# Minibinder mutations against a Bythopirellula nickel uptake protein

The target was the nickel uptake substrate-specific transmembrane region from Bythopirellula, possibly a single domain of it.

Target: MSCGKSHVATYPVRGDVVFKDGSTLERGGRVVFQLVGSDPMITAKGYFESDGKFELTTYSKGDGAPAGEYEVMVVPTVPDDKGEMSEREYLKAMNPIDIRFKNAKSSGLKFTVSPETSPHEFRIEVTRPRKR

Starting design: SLVEELKERIARQVYAFVEALLDNALDPNEIETKGDLFLGGIWEELQEAKAERGLSEDDADYLFDRAEFLHDREYARQKRARAAQ

The predicted pose of the binder on its target:
């Protein structure tokens, strides 16, 4: 059996997800870093709780991300729907941030990972929904 | 109407996607990643509808949120149904 090298070098990445006023997402969530130009898509993910703090994983827990340019999205954790919420109530509960942050191409969140600036610490600033 | 057309089309896409996802016995991380990419495709479709078919921003946002909701609920429903045989 031969083992091809499918993994690329990774560099540690930490950060936090915050609103401008320093508050955080009460239920936590995840960040998804998508490496621009990669095919198949290389993603690095970090999970955070109410403190907003995350570490990225690409291949092995906490290994960070490959070098390159990233577009980032934020996916908040939503309440468990036991079937008691109406669609309207559920949609309201799942939107603690502006919807543009839920897709990497629309979020405006871009970061660079490079060997020269390791270790990386990124502040991921999100905003509340623009409409009530 | 355009909103009802897209509502129905997206629901069918979500159901088919979830069924295919569960047919492939993927690990949880892979399932999550594929879901994120699927919803990204829905988002792009809705931005195109805004640009080319006059879909409003409010309606596009509603339809995307609905797609995410349906994806999560349909995944849970089909997973439970498969566990029960």
């Amino acid at each position: 059996m031969s083992c091809g090298k499918s993994h690329v070098a990774t560099y540690p990445v930490r950060g936090d997800v915050v609103f401008k006023d320093g508050s955080t997402l009460e239920r936590g969530g995840r960040v998804v870093f998508q490496l621009v130009g990669s095919d198949p898509m290389i993603t690095a993910k970090g999970y955070f709780e109410s403190d907003g703090k995350f570490e990225l994983t690409t291949y092995s827990k906490g290994d960070g991300a490959p070098a390159g340019e990233y577009e980032v999205m934020v996916v908040p954790t939503v309440p468990d729907d036991k079937g008691e919420m109406s669609e309207r109530e559920y949609l309201k509960a799942m939107n603690p941030i502006d919807i543009r942050f839920k897709n990497a191409k629309s979020s405006g969140l871009k970061f660079t990972v490079s060997p020269e600036t390791s270790p990386h610490e990124f502040r991921i600033e999100v905003t509340r929904p623009r409409k009530r | 109407s355009l909103v009802e057309e897209l509502k129905e089309r997206i629901a069918r896409q979500v159901y088919a996607f979830v069924e295919a996802l569960l047919d492939n016995a993927l690990d949880p991380n892979e399932i999550e990643t594929k879901g994120d990419l699927f919803l990204g495709g829905i988002w792009e479709e809705l931005q195109e509808a805004k640009a080319e078919r006059g879909l409003s921003e409010d309606d596009a946002d509603y339809l995307f949120d609905r797609a995410e909701f349906l994806h999560d609920r349909e995944y849970a429903r089909q997973k439970r149904a498969r566990a029960a045989q």

All structures and outcomes here came from computational prediction, and none was measured in an experiment.

## D61N+D72H

Predicted affinity was higher with D61N+D72H, and this variant became the working design. On the binder's third helix, H72 rested against target Y90, whereas D72 had lacked a stable partner. N61 kept the aspartate's contact with target I99. The new ring contact may have helped, but so may removing negative charge.

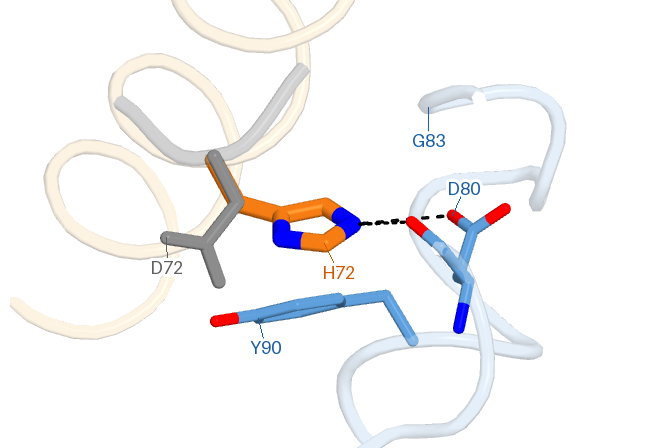
D72H near target D80, G83 and Y90, with the old side chain gray, the new one orange and target residues blue. In every panel, a dashed line is a polar contact in that particular model; the discussion ignores those that don't recur across predictions.

## E68D+F69L

E68D+F69L lowered predicted affinity and was dropped. The shorter D68 still formed a salt bridge with target K102 but traded Y90 for M94. L69 held Y90 while shifting from S86 and E87 to L91 and M94. Leucine may have covered this target helix less well than a flat ring.

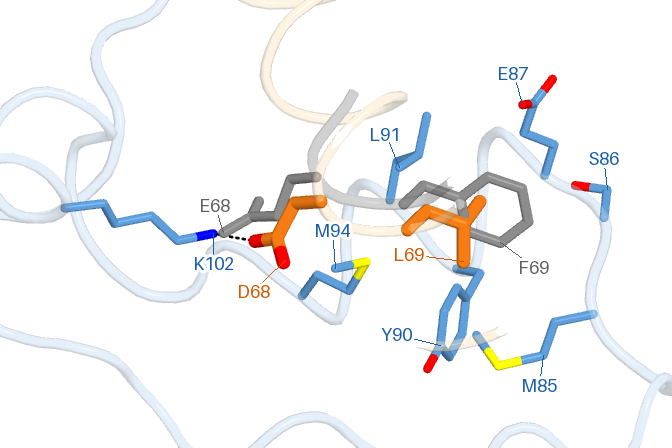
F69L and E68D beside target E87, Y90, L91, M94 and K102.

## E32K+D58N

With E32K+D58N, predicted affinity fell sharply. E32, on the binder's second helix, had formed salt bridges with target R30 and K45 and a hydrogen bond with Y47. Lysine lost these and set a positive charge beside R30, the likeliest cause. N58 only grazed target R132.

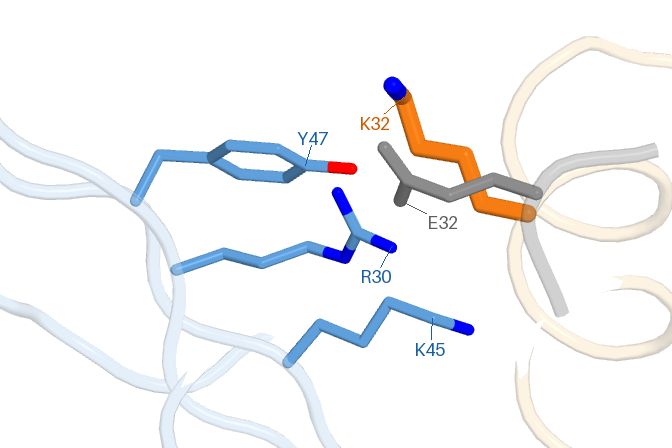
E32K with target R30, K45 and Y47.

## D36S+N61E

Predicted affinity was lower for D36S+N61E. Binder D36 had paired with target R30 and leaned on M73, while serine offered only a hydrogen bond to R30. E61 gained a salt bridge to target R130, which apparently did not compensate.

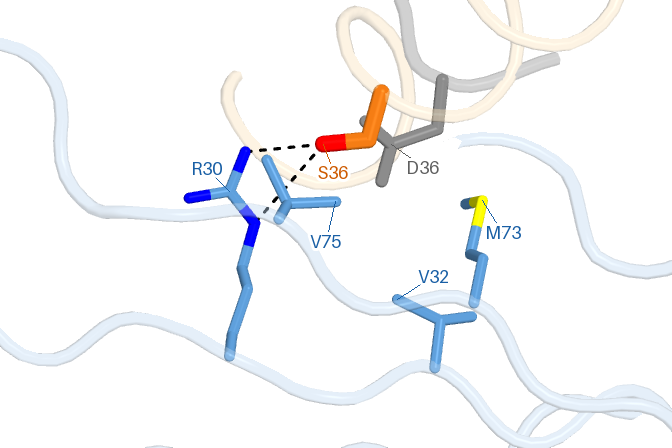
D36S among target R30, V32, M73 and V75.

## E32D+E44Y

E32D+E44Y reduced predicted affinity. D32 kept its links to target R30 and Y47 but lost the salt bridge to K45, suggesting that length mattered as well as charge. On the same binder helix, Y44 gave up the glutamate's contact with target K105.

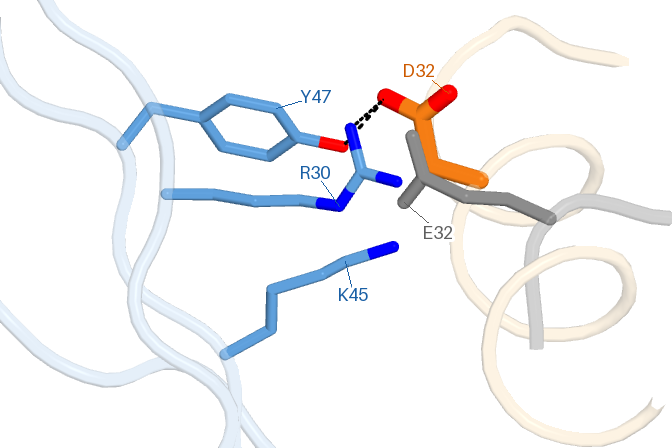
E32D facing target R30, K45 and Y47.

## D36Y+W43L

Predicted affinity was much lower with D36Y+W43L. Y36 spread across target R30, V32, M73 and V75 but could form no salt bridge. Binder W43 had covered target I99, N103 and S106, whereas the smaller leucine reached only I99. Either loss could have contributed.

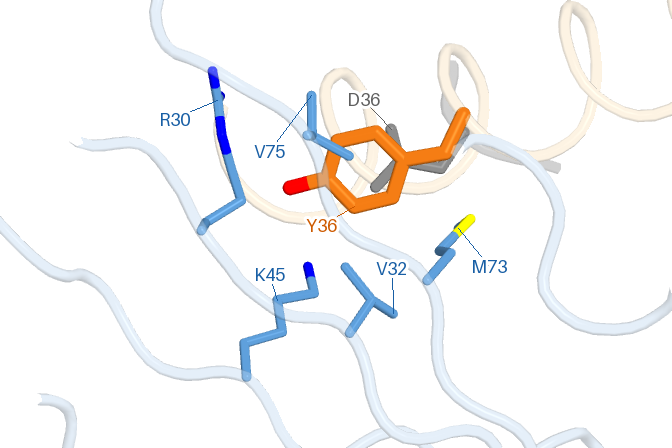
D36Y with target R30, V32, K45, M73 and V75.

## D36N+E68D

D36N+E68D brought a large drop in predicted affinity. Neutral N36 lost the salt bridge to target R30, although D68 kept the one to K102. The binder also shifted position, and its E32 lost contact with target Y47, so the effect spread beyond the mutated sites.

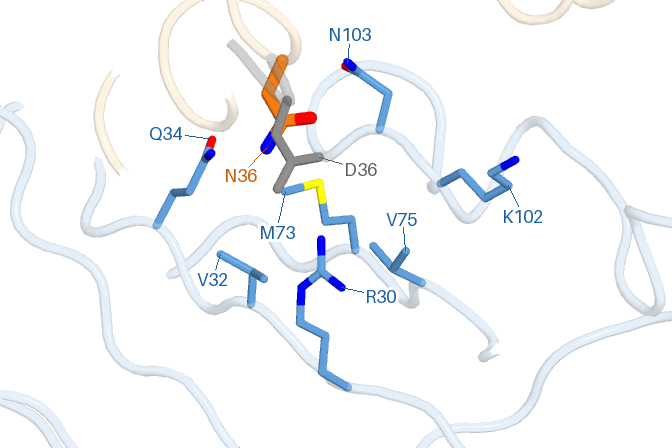
D36N near target R30, V32, M73 and N103.

## E8R+F64W

Predicted affinity rose with E8R+F64W, and both mutations joined the working design. W64 kept the phenylalanine's contacts with target I99 and N103 and added K102, plausibly because its larger ring covered more surface. Position 8, on the binder's first helix, made no lasting target contact either way, though an indirect effect remained possible.

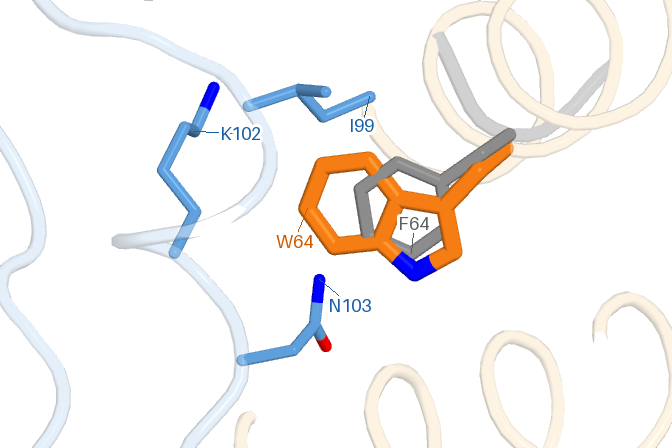
F64W against target I99, K102 and N103.

## E48R+H72D

E48R+H72D left predicted affinity far below that of the working design. There, binder H72 touched target Y90 and hydrogen-bonded to D81. Aspartate still engaged Y90 but lost D81, probably a poor neighbor for another acid. Binder position 48 had no stable partner before or after.

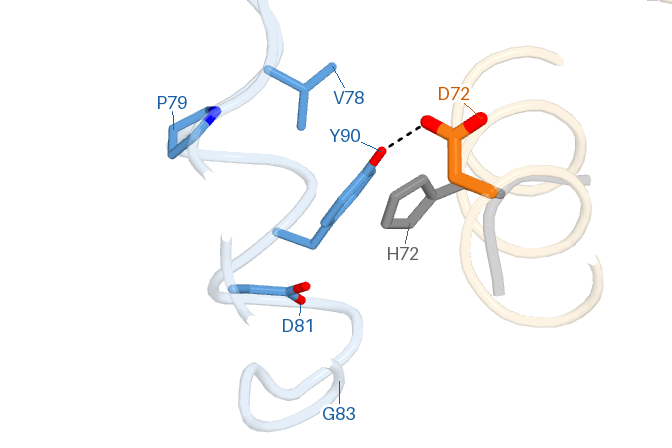
H72D near target V78, D81 and Y90.

## N29R+E57R

Predicted affinity was essentially unchanged by N29R+E57R, so the working design stayed. R29 preserved a backbone hydrogen bond with target K45 but lost the asparagine's side-chain bond. R57 gave up a salt bridge to target R130 and merely brushed K131. Both lost bonds therefore looked dispensable.

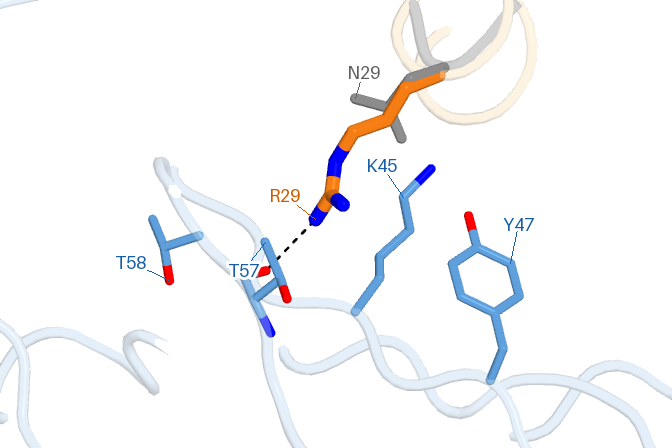
N29R beside target K45, Y47, T57 and T58.

## R73D+R80S

For R73D+R80S, predicted affinity was far lower. Late in the binder's third helix, R80 had hydrogen-bonded to the backbone of target K82, and R73 had grazed G83. Neither replacement held a contact. Losing positive charge near this loop, which carries target D81, may also have hurt.

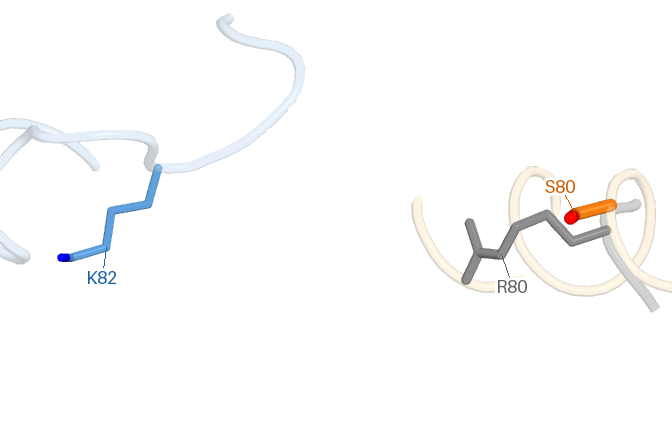
R80S with target K82.

## F69N+R73K

F69N+R73K gave lower predicted affinity. Small, polar N69 lost the ring's contacts with target S86, E87 and Y90, and the salt bridge from binder R66 to E87 disappeared too. K73 kept its charge and lost only a marginal touch on target G83, making the missing ring the likelier cause.

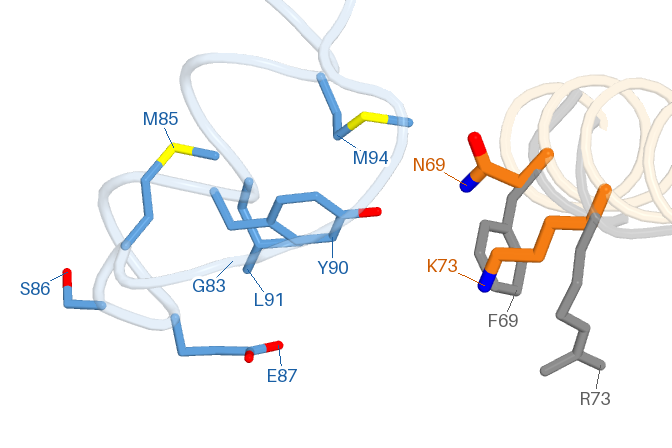
F69N and R73K near target G83, S86, E87 and Y90.

## E32W+H72W

Predicted affinity dropped steeply with E32W+H72W. W32 lay against target R30, Y47 and V78 but had none of the glutamate's salt bridges or hydrogen bonding. W72 touched target V78 and Y90 but lost D81. Added bulk seemed a poor substitute for these polar links.

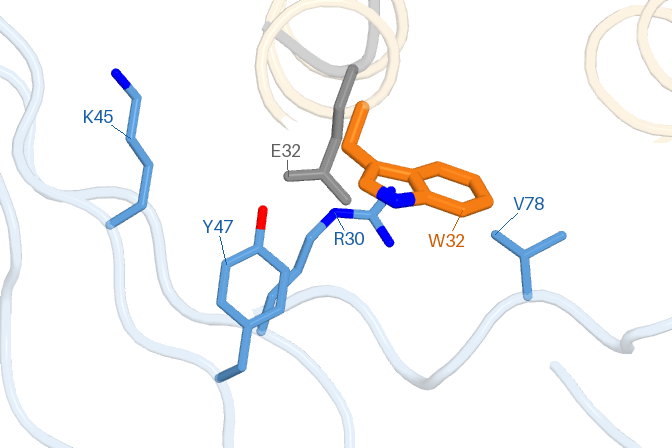
E32W among target R30, K45, Y47 and V78.

## D36E+E57D

D36E+E57D left predicted affinity about the same and was not carried forward. E36 kept target R30 and M73, touched V32 and formed a salt bridge with K45, while binder N29 lost its bonds to that lysine. D57 no longer paired with target R130. Position 36 appeared to accept either acid.

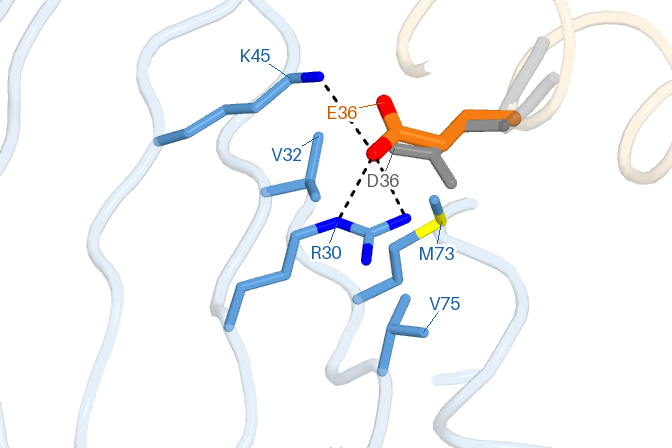
D36E with target R30, V32, K45 and M73.

## E68M+R80N

Predicted affinity declined with E68M+R80N. M68 touched target Y90 and K102 but lost M94 and the salt bridge, which binder D65 took over. N80 still bonded to the backbone of target K82. Both mutations removed a charge, and either could have been responsible.

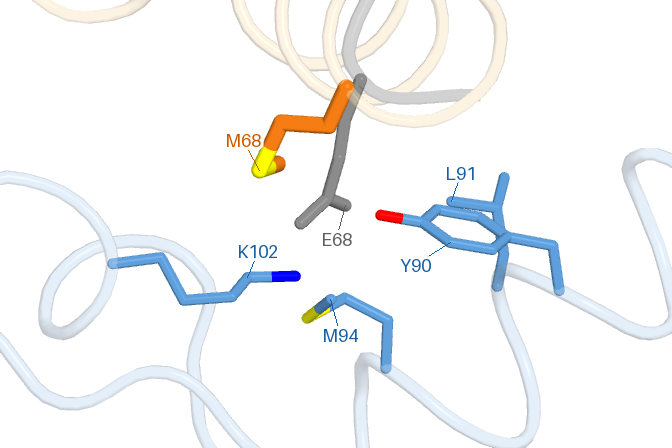
E68M beside target Y90, L91, M94 and K102.

## R66V+R80Y

Much lower predicted affinity followed R66V+R80Y. Valine could not replace the salt bridge from R66 to target E87, and Y80 lost the bond to the target's K82 backbone. Binder D65 also let go of target L91 and N95, suggesting that the third helix sat less snugly.

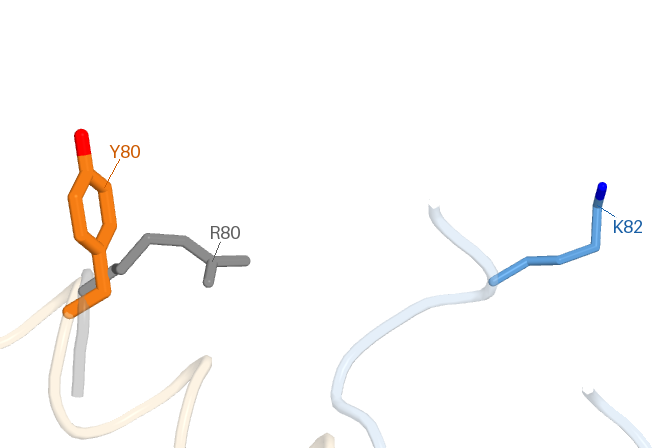
R80Y with target K82.

## N61M+R73H

N61M+R73H lowered predicted affinity. M61 kept target I99 and reached R132, while H73 turned a faint touch on target G83 into a hydrogen bond with its backbone. These added contacts did not explain the decline.

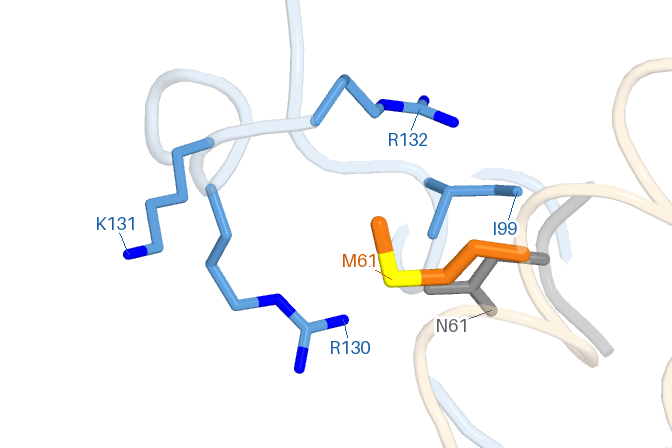
N61M near target I99, R130, K131 and R132.

## N29A+D36T

Predicted affinity was far lower for N29A+D36T. A29 lost its hydrogen bonds to target K45. T36 kept target M73 but exchanged the R30 salt bridge for a hydrogen bond. Since N29's bonds had vanished with little effect in D36E+E57D, the missing charge was the stronger suspect.

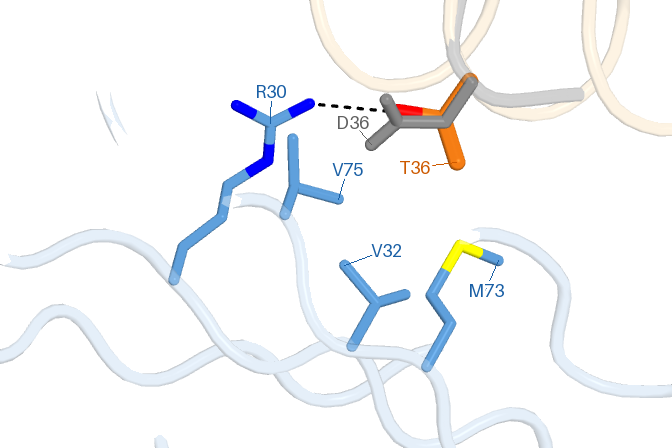
D36T facing target R30, V32, M73 and V75.

## E44L+E68I

With E44L+E68I, predicted affinity was lower. L44 lost target K105, and I68 touched target Y90 and K102 without a salt bridge. As with methionine at position 68, binder D65 paired with K102 instead and W43 lost target I99. Hydrophobic residues seemed less suited to this lysine-bearing surface.

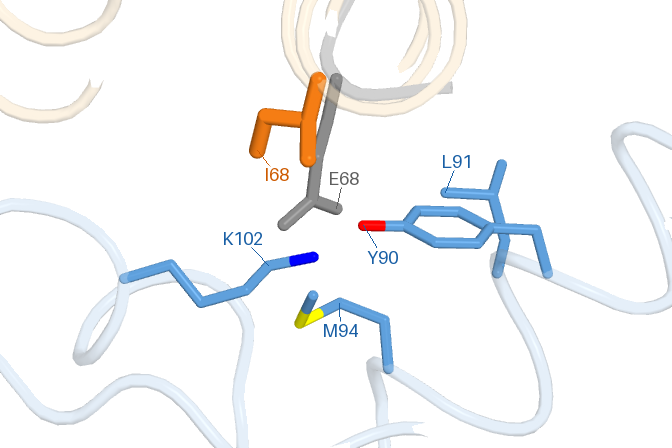
E68I beside target Y90, L91, M94 and K102.

## The final design

The best design carried E8R+D61N+F64W+D72H. Its predicted affinity was far higher than that of the starting design, and its interface was modelled with confidence.

Final design: SLVEELKRRIARQVYAFVEALLDNALDPNEIETKGDLFLGGIWEELQEAKAERGLSEDDANYLWDRAEFLHHREYARQKRARAAQ

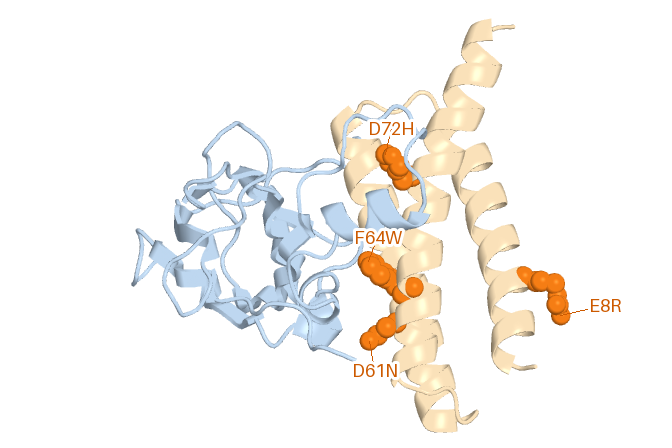
The final complex, with the target pale blue, the binder pale orange and side chains that differ from the start as orange spheres.

## What this target wants

Because mutations came in pairs, these preferences were inferred. On the binder's second helix, the predictions favored acids facing the target's basic strand residues: glutamate at 32, long enough to pair with both R30 and K45, and aspartate or glutamate at 36 for R30. Every variant that removed either charge had lower predicted affinity, even when it added packing.

The predictions also favored binder aromatics: W43 and W64 over target I99 and N103, F69 on the helix bearing E87 and Y90, and histidine at 72, between target Y90 and D81. Around these, they favored binder E68 opposite target K102, R66 opposite E87, and R73 and R80 beside the D81–G83 loop. Binder E44 and N61 were also worth keeping, on weaker evidence, while 29 and 57 tolerated some change.

The modelled results argued against shrinking the rings at 43 and 69, placing an acid at 72, or trading the central salt bridges for hydrophobic bulk.